# Supplementary Note: Stepwise substitution of a nanobody directed at the endoribonuclease YbeY

The target was the endoribonuclease YbeY from Thermoanaerobacteraceae, and the binder was a nanobody of 125 residues. Both chains are numbered sequentially from their first residue, so the nanobody positions do not follow an antibody numbering scheme.

Target sequence: MTVIVQNRQEKVKVENGWLSAVRRAAELTLDLLGPKREVEVGITLLDDDGIRELNRRYRGKDAPTNVLAFPMGEEDPPVLLLGDVVISLETARSEAEEEGKEIEEKLAHLTVHGVLHLLGYDHETDAEEALMREKEEAVLAMWRRERAG

Starting nanobody sequence: QVQLVESGGGLVQAGGSLRLSCAASGRTFNLLIMGWFRQAPGKEREFVAAIILVVGITYYADSVKGRFTISRDNAKNTVYLQMNSLKPEDTAVYYCAADDPLGKVGLRTSNFNYWGQGTQVTVSS

This is the structural model for those sequences.
């Protein structure tokens, strides 16, 4: 698997360990739930202005959001280009503060959520939402254990 | 309702460089992705590079990775393809493409609704 993590915003200073937390969350999601083949996934950190404009163009919603997923599913042999996840670092920070969570855990959660969308999970129905939440919690439990040592 | 105009094609020796430009006009406000495809004589049109506008996430065909760079001008709806270390195999008509999809993006010709008329790139040995 190849996971590419990029910071493309300057409104929030990215601290040590944030990008590796994101990378590891994506890797664990792909290890547990991904296809048995070589895949590529991109994760990009944006500000609210950038993600608002993407949300408008991609989903028709002129508002910030915490995460967007761009499922590609493109063959580039031997690799499957699964797609890209974009996260608003501004919104993630605000939500982490409101929820009393470390920013790294919030970023990991949003990363897992976005990668699950790339894998075809959705939450349009109650059943879909319950399944997706179950998978999110399974991955996050593993992520937390690795960080505890 | 989106017009794409390519420029910058021509004849170049192997190992040389060219820079293609694609200017988008018309109803460009909702464009999400722009990219480049190419078609050599007797072959099907193939993906070269693409960029998601606003965020700048890029994609490349394996055959051009490390040699070609797609970029954008944030102030204009213009994308560029910088082509370095050109090979005779890069000889083709290069087409600019763009799309404004709701939902899913993709990198296949069928994923793009707007196309330029193409610009010829010829790489001599």
């Amino acid at each position: 698997m190849t996971v590419i993590v990029q910071n493309r915003q300057e409104k929030v200073k990215v601290e040590n360990g944030w990008l590796s937390a994101v990378r590891r969350a994506a890797e664990l999601t792909l290890d547990l739930l991904g296809p048995k083949r070589e895949v590529e996934v991109g994760i990009t950190l944006l500000d609210d202005d950038g993600i608002r404009e993407l949300n408008r163009r991609y989903r028709g919603k002129d508002a910030p959001t915490n995460v967007l997923a761009f499922p590609m599913g493109e063959e580039d042999p031997p690799v499957l280009l699964l797609g890209d996840v974009v996260i608003s670092l501004e919104t993630a920070r605000s939500e982490a503060e409101e929820e009393g969570k470390e920013i790294e855990e919030k970023l990991a959660h949003l990363t897992v959520h976005g990668v699950l969308h790339l894998l075809g999970y959705d939450h349009e129905t109650d059943a879909e939402e319950a399944l997706m939440r179950e998978k999110e919690e399974a991955v996050l439990a593993m992520w937390r254990r690795e960080r505890a040592g | 309702q989106v017009q794409l105009v390519e420029s910058g094609g021509g004849l170049v020796q192997a190992g040389g460089s060219l820079r293609l430009s694609c200017a988008a006009s018309g109803r460009t406000f909702n464009l999400l992705i722009m990219g480049w495809f190419r078609q050599a004589p007797g072959k099907e049109r193939e993906f070269v590079a693409a960029i998601i506008l606003v965020v700048g996430i890029t994609y490349y065909a394996d055959s051009v990775k490390g040699r070609f760079t797609i970029s954008r001008d944030n102030a204009k709806n213009t994308v560029y393809l910088q082509m370095n270390s050109l090979k005779p195999e890069d000889t083709a008509v290069y087409y600019c493409a763009a799309d404004d999809p709701l939902g899913k993006v993709g990198l296949r010709t069928s994923n793009f609704n707007y196309w330029g008329q193409g610009t010829q790139v010829t790489v001599s040995s």

The modelled site on YbeY combined a helical stretch (Gly50, Glu53, Leu54, Arg56, Arg57, Tyr58), strand residues (Glu40, Thr44, Leu46, Phe70, Pro71, Asp84, Val86) and loop residues (Arg8, Met72, Glu74, Leu81). It therefore offered a nonpolar, partly aromatic surface with charged groups around it. In the starting design, CDR1 of the nanobody lay along target Arg56, Arg57, Tyr58 and Phe70. CDR2 reached the Glu53/Leu54 region, Arg8, Leu46 and Asp84, and CDR3 covered Tyr58, Phe70, Met72 and Glu74. Structures and binding effects alike were computed by modelling; nothing was measured.

Each step was applied to the parent, meaning the best design up to that point. The first parent was the starting design.

**Step 1.** The substitutions were Val55 to Ser in CDR2 and Arg108 to Lys in CDR3. In the parent, Val55 packed against target Leu46 and Leu54, and its backbone hydrogen-bonded to target Arg8. Arg108 formed a salt bridge with target Glu74 and also lay against it. The pair was predicted to destabilize the complex strongly, and the parent was retained. The model gave no reliable placement for either new residue, so no new contacts can be described. A plausible contributor is the loss of nonpolar surface at position 55, since Lys at 108 would have kept the positive charge; the two effects were not separated.

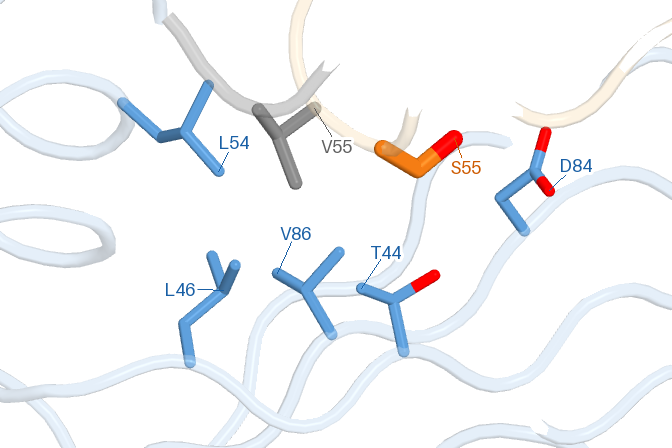
Close-up of Val55 to Ser near target Leu46, Leu54 and Asp84, with the old side chain in gray, the new one in orange and target residues in blue. These views use one predicted model apiece and draw its polar contacts as dashes; the text goes by what most predictions agree on, which may be fewer bonds.

**Step 2.** Phe29 in CDR1 was changed to Tyr, together with Leu107 to Lys in CDR3. Phe29 had packed on target Arg56 and hydrogen-bonded to it through its backbone. Leu107 had made the same two kinds of contact with target Glu74. The calculation strongly disfavored the double variant, which was not carried forward. Neither new side chain could be placed with confidence. The parent's contacts do not explain the size of the loss: Tyr differs from Phe only by a hydroxyl, and Lys might have been expected to suit a neighboring Glu.

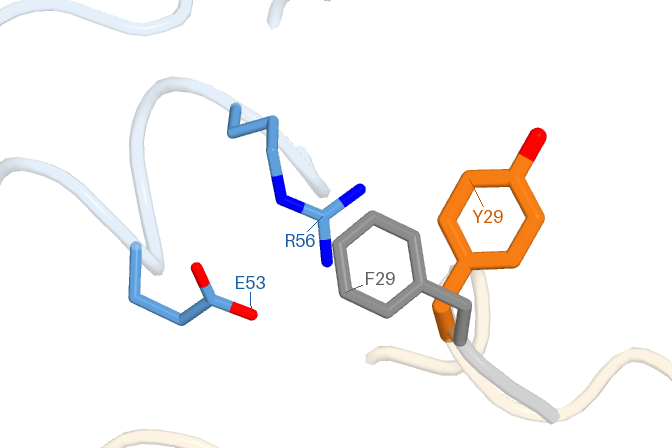
Close-up of Phe29 to Tyr, laid onto the earlier design's pose, with target Glu53 and Arg56.

**Step 3.** Here Ile57 in CDR2 became Tyr and Leu107 in CDR3 became Met. Ile57 had packed against target Asp84, while Leu107 had its backbone hydrogen bond and packing contact with target Glu74. Binding was predicted to be far worse, and the parent stood. The new residues had no dependable modelled position. Met is nonpolar like Leu, so the larger Tyr ring at position 57 may have been the harder change to accommodate, although the pair was tested only together.

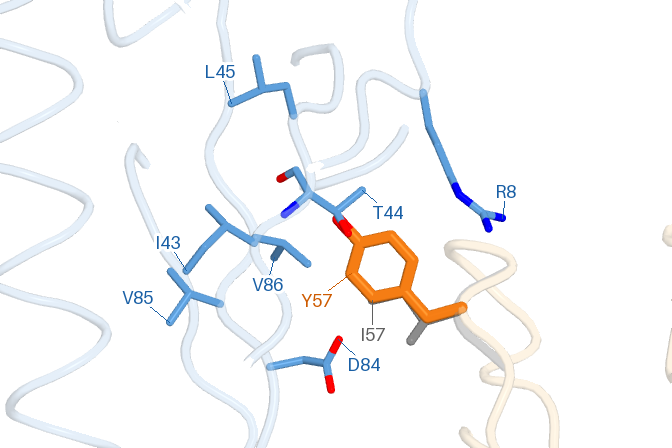
Close-up of Ile57 to Tyr, laid onto the earlier design's pose, with target Arg8, Thr44 and Asp84 among the residues drawn.

**Step 4.** A single substitution replaced Leu32 in CDR1 with Tyr. In the parent, Leu32 packed on target Tyr58 and Phe70, two aromatic residues near the middle of the site. The variant was far inferior by the score, and Leu32 was kept. Its Tyr could not be positioned reliably. Because this change was made alone, the predicted loss belongs to it; the likely reason is that a large ring with a polar hydroxyl did not fit the space that Leu had filled.

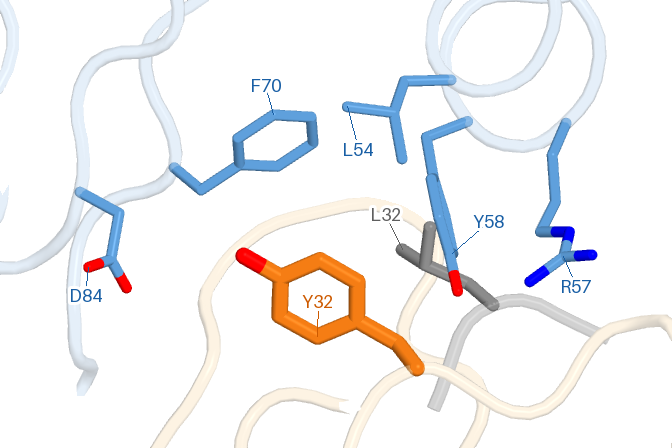
Close-up of Leu32 to Tyr with target Tyr58 and Phe70 among the residues drawn.

**Step 5.** Two CDR3 substitutions were combined, Lys104 to Phe and Leu107 to His. Lys104 had only a marginal contact with target Tyr58, whereas Leu107 packed on target Glu74 and hydrogen-bonded to it through its backbone. Together they were predicted to destabilize the complex by a large margin, so the parent was unchanged. No trustworthy contacts emerged for Phe104 or His107. Replacing an aliphatic side chain with a polar ring at position 107 may have contributed, but the share of each substitution is unknown.

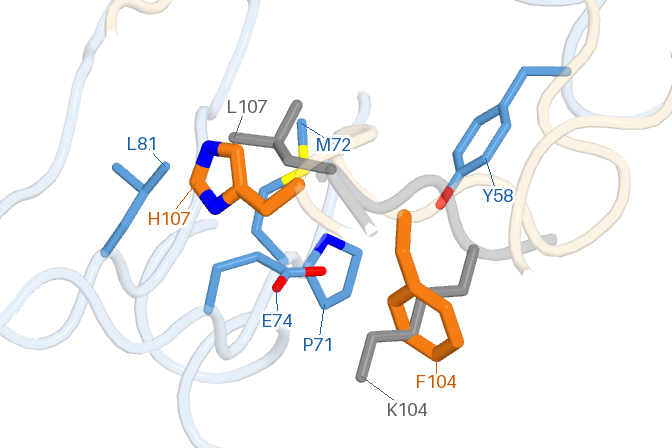
Close-up of Lys104 to Phe and Leu107 to His, laid onto the earlier design's pose, with target Tyr58, Met72 and Glu74 among the residues drawn.

**Step 6.** Neighboring CDR1 residues were altered, Leu31 to Phe and Leu32 to Arg. Leu31 had touched target Arg57 through a backbone hydrogen bond, and Leu32 had packed on target Tyr58 and Phe70. The calculation disfavored the pair heavily, and neither was adopted. The modelled positions of both residues were too uncertain to interpret. One likely cause is Arg32, which would bring a positive charge to a nonpolar contact close to the target's own Arg57.

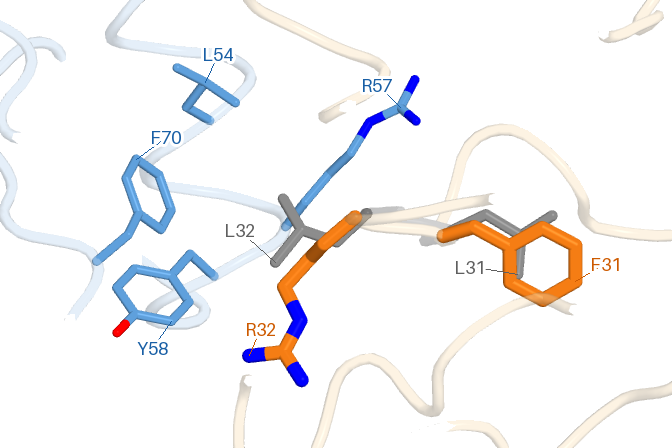
Close-up of Leu31 to Phe and Leu32 to Arg, laid onto the earlier design's pose, with target Arg57, Tyr58 and Phe70 among the residues drawn.

**Step 7.** Phe29 to Ser was paired with Asn30 to Asp, both in CDR1. Phe29 had packed on target Arg56 and hydrogen-bonded to it through its backbone; Asn30 had hydrogen-bonded to the same Arg. This variant was predicted to bind better, and it became the new parent. The backbone of Ser29 now hydrogen-bonded to both Arg56 and Arg57, and Asp30 formed a salt bridge with Arg56. Elsewhere, nanobody Lys65 gained a salt bridge with target Glu40, and Leu107 gained packing on target Met72. The negative charge placed opposite Arg56 is a reasonable explanation, though the contribution of Ser29 was not isolated.

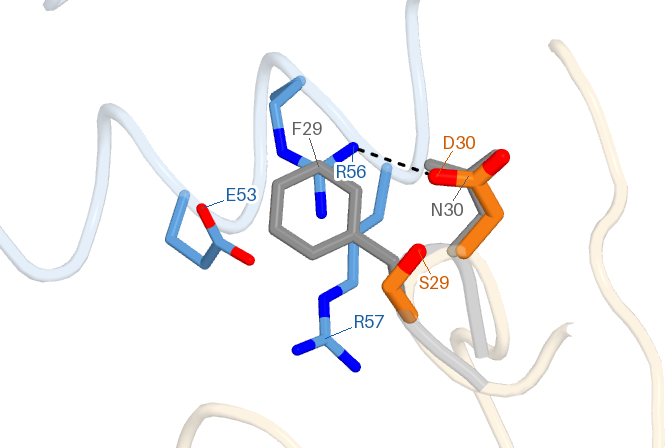
Close-up of Phe29 to Ser and Asn30 to Asp with target Glu53, Arg56 and Arg57.

**Step 8.** In CDR3, Val105 was replaced by Phe and Gly106 by Ile. Val105 packed on target Tyr58, Phe70 and Met72 in the parent, while Gly106 made only slight contact with Met72. Predicted binding fell sharply, and the step 7 design remained the parent. Neither residue settled into a credible pose. Both substitutions added bulk to a segment already close to the target, so crowding is a likely cause, without showing which residue mattered more.

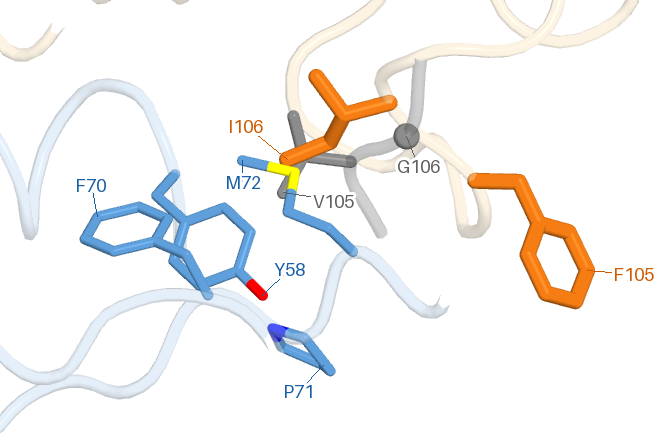
Close-up of Val105 to Phe and Gly106 to Ile, laid onto the earlier design's pose, with target Tyr58, Phe70, Pro71 and Met72.

**Step 9.** Val105 was then changed alone, to Asp. The residue being replaced still packed on target Tyr58, Phe70 and Met72. By the calculation, the substitution was strongly destabilizing, and Val105 was retained. Asp105 had no confidently modelled contacts. The probable reason is that a charged carboxylate is poorly suited to a nonpolar, aromatic surface.

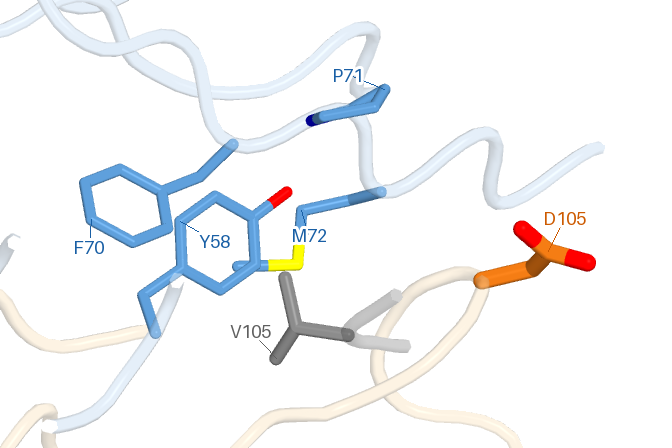
Close-up of Val105 to Asp, laid onto the earlier design's pose, with target Tyr58, Phe70, Pro71 and Met72.

**Step 10.** Tyr59 in CDR2 was changed to Asp, and Gly103 in CDR3 to Val. Tyr59 had packed on target Met72, Leu81 and Asp84 and hydrogen-bonded to Asp84. Gly103 had paired backbone to backbone with target Tyr58. The double variant was predicted to bind far worse and was set aside. The model did not resolve either replacement. Asp59 would lose the aromatic surface and set a second negative charge near Asp84, which probably hurt; the effect of Val103 cannot be separated from it.

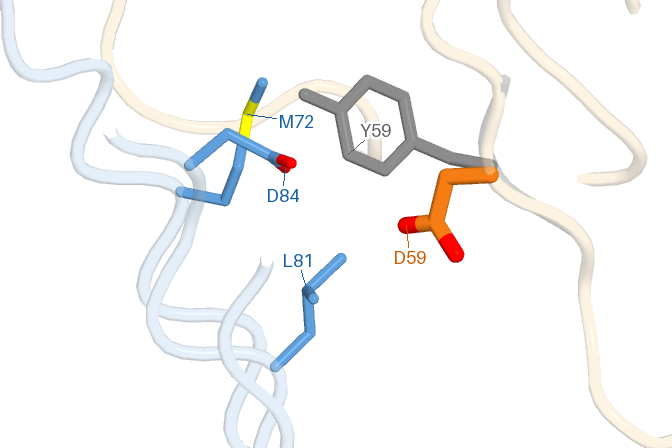
Close-up of Tyr59 to Asp, laid onto the earlier design's pose, with target Met72, Leu81 and Asp84.

**Step 11.** Ile33 in CDR1, which had no steady contact with the target, was changed to Leu. The calculation favored this single substitution, and it was carried forward into a new parent. Leu33 likewise made no steady target contact. Around it, nanobody Val105 gained packing on target Pro71, while Tyr59 lost its contact with Leu81. These shifts do not clearly account for the gain; a small rearrangement within the nanobody is possible.

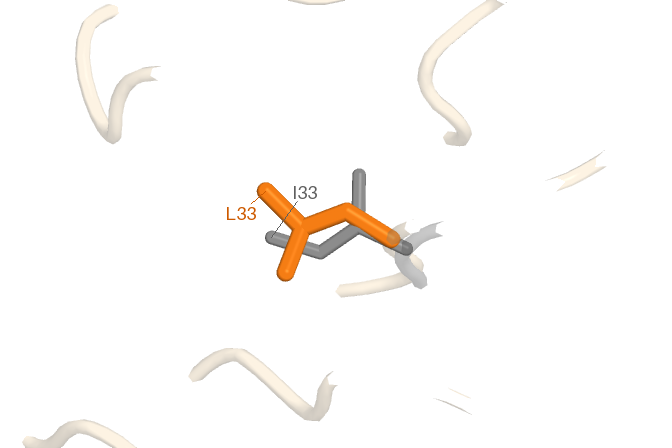
Close-up of Ile33 to Leu, where no target residue lies close enough to be drawn.

**Step 12.** Leu107 in CDR3 was replaced by Asn with no other change. In the current parent, Leu107 packed on target Met72 and Glu74. The complex was predicted to be greatly destabilized, and Leu107 stayed. Asn107 could not be located with any certainty. Its polar side chain probably could not replace the nonpolar contact that Leu made with Met72.

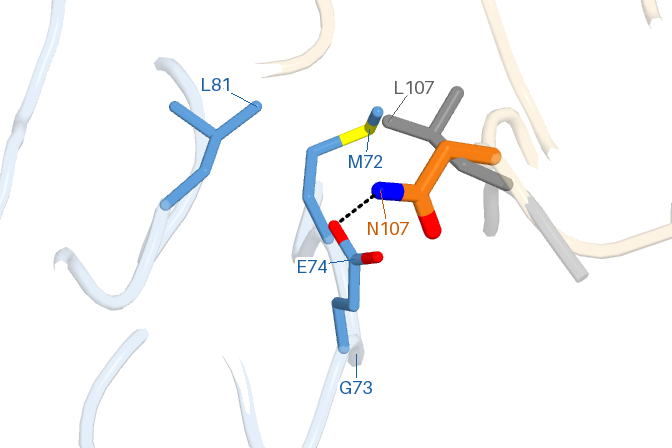
Close-up of Leu107 to Asn with target Met72, Gly73, Glu74 and Leu81.

**Step 13.** Gly56 in CDR2 became Ala, and Asp99 in CDR3 became Leu. Gly56 had a backbone hydrogen bond to target Arg8, whereas Asp99 had no steady target contact. The pair was superior by the score and was adopted as the new parent. Ala56 kept only a faint contact with Arg8, and Leu99 made no steady one. Instead, nanobody Ile52 gained packing on target Phe70, and Pro101 on target Tyr58. This added nonpolar contact may explain the gain, but it cannot be assigned to either substitution.

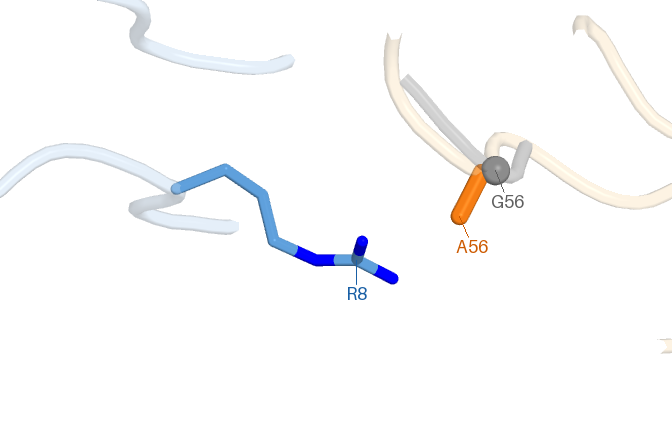
Close-up of Gly56 to Ala with target Arg8.

**Step 14.** Val105 to Thr was combined with Thr109 to Pro, both in CDR3. Val105 now packed on target Tyr58, Phe70, Pro71 and Met72, and Thr109 had no steady target contact. The calculation found essentially no difference, so the parent was kept. Thr105 still packed on Tyr58 and Met72, and its side chain hydrogen-bonded to the backbone of Pro71. That bond may have offset the lost packing on Phe70 and Pro71; Pro109 made no steady contact.

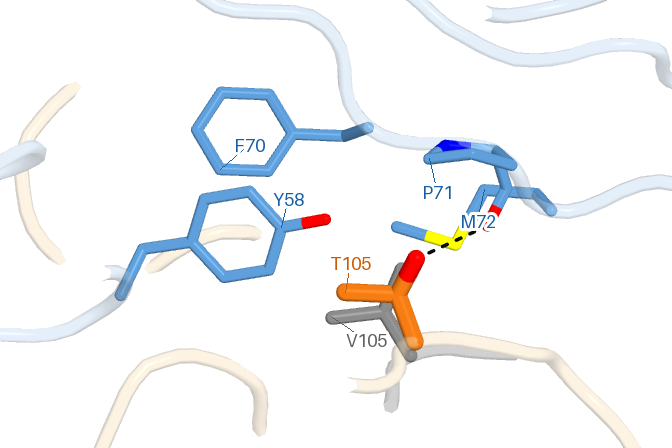
Close-up of Val105 to Thr with target Tyr58, Phe70, Pro71 and Met72.

**Step 15.** Asp30 in CDR1 was changed to Ser, and Ala56 in CDR2 was returned to Gly. Asp30 held the salt bridge with target Arg56, while Ala56 only grazed target Arg8. Predicted binding was worse, and both parent residues were retained. Ser30 had little more than a glancing contact with target Arg57. Gly56 regained its backbone hydrogen bond to Arg8, but Ile52 lost its packing on Phe70. Loss of the charge pair with Arg56 is a likely contributor, although the return to Gly56 may also have cost something.

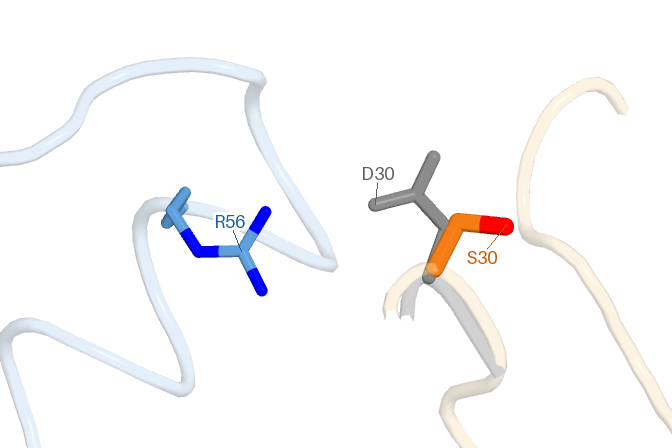
Close-up of Asp30 to Ser with target Arg56.

**Step 16.** Leu32 to Val in CDR1 was joined by Val54 to Phe in CDR2. Leu32 had packed on target Tyr58 and Phe70, and Val54 on target Glu53, Leu54 and Arg57. The combination was predicted to destabilize the complex severely and was rejected. Val32 packed on Arg57 instead of the two aromatic residues, and Phe54 kept Glu53 and Arg57 but lost Leu54. Val105 also lost its packing on Phe70 and Pro71. The shorter side chain at 32 and the larger one at 54 may together have disturbed the nonpolar contacts.

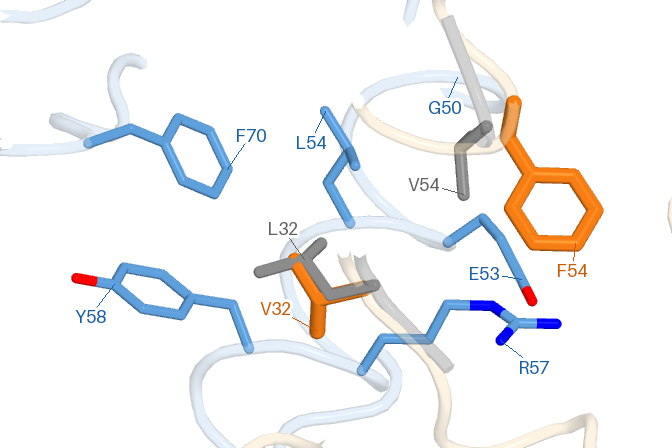
Close-up of Leu32 to Val and Val54 to Phe with target Leu54, Arg57, Tyr58 and Phe70 among the residues drawn.

The best design overall was the parent established at step 13. It carries Phe29 to Ser, Asn30 to Asp, Ile33 to Leu, Gly56 to Ala and Asp99 to Leu, and it was predicted to bind far better than the starting design.

Final nanobody sequence: QVQLVESGGGLVQAGGSLRLSCAASGRTSDLLLMGWFRQAPGKEREFVAAIILVVAITYYADSVKGRFTISRDNAKNTVYLQMNSLKPEDTAVYYCAALDPLGKVGLRTSNFNYWGQGTQVTVSS

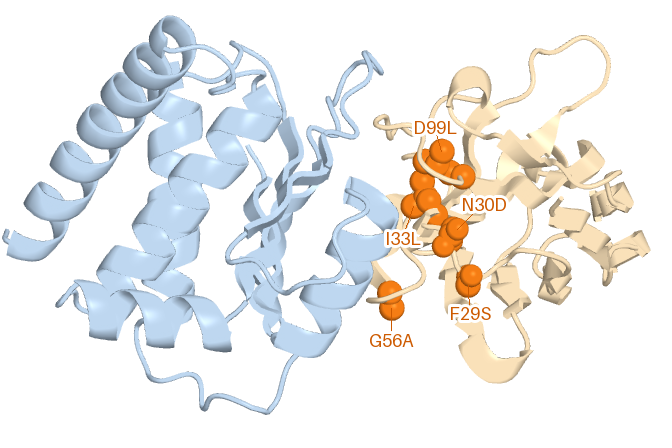
The whole final complex, with the target in pale blue, the nanobody in pale orange and the side chains that differ from the start shown as orange spheres.

**What this target wants from a binder.** The predictions favor a nonpolar center with matched charges around it. At the center, nanobody Leu32 and Val105 meet target Tyr58 and Phe70. Leu was preferred at 32: Tyr alone was strongly disfavored, and Arg and Val also failed, each alongside another substitution. Position 105 appears to need a compact side chain without charge. Asp alone was strongly disfavored, Phe failed in a pair, and Thr was tolerated in a pair. Leu107, beside target Met72, is also best kept, since Asn alone was costly and Lys, Met and His failed in combinations.

At the edges, the computed contacts favor Asp30 facing target Arg56, Arg108 facing target Glu74 and Lys65 facing target Glu40. The support for Asp30 comes from paired substitutions, and Lys65 was never varied. In CDR2, Val54, Val55, Ile57 and Tyr59 are prudent to retain, because every variant tried there fared much worse, though never alone. Leu33 was favored on its own without a clear contact-based reason, while the benefit of Ala56 and Leu99 is known only for the pair. The main things to avoid are charge or excess bulk against the Tyr58/Phe70 surface and, more tentatively, a negative charge beside Asp84.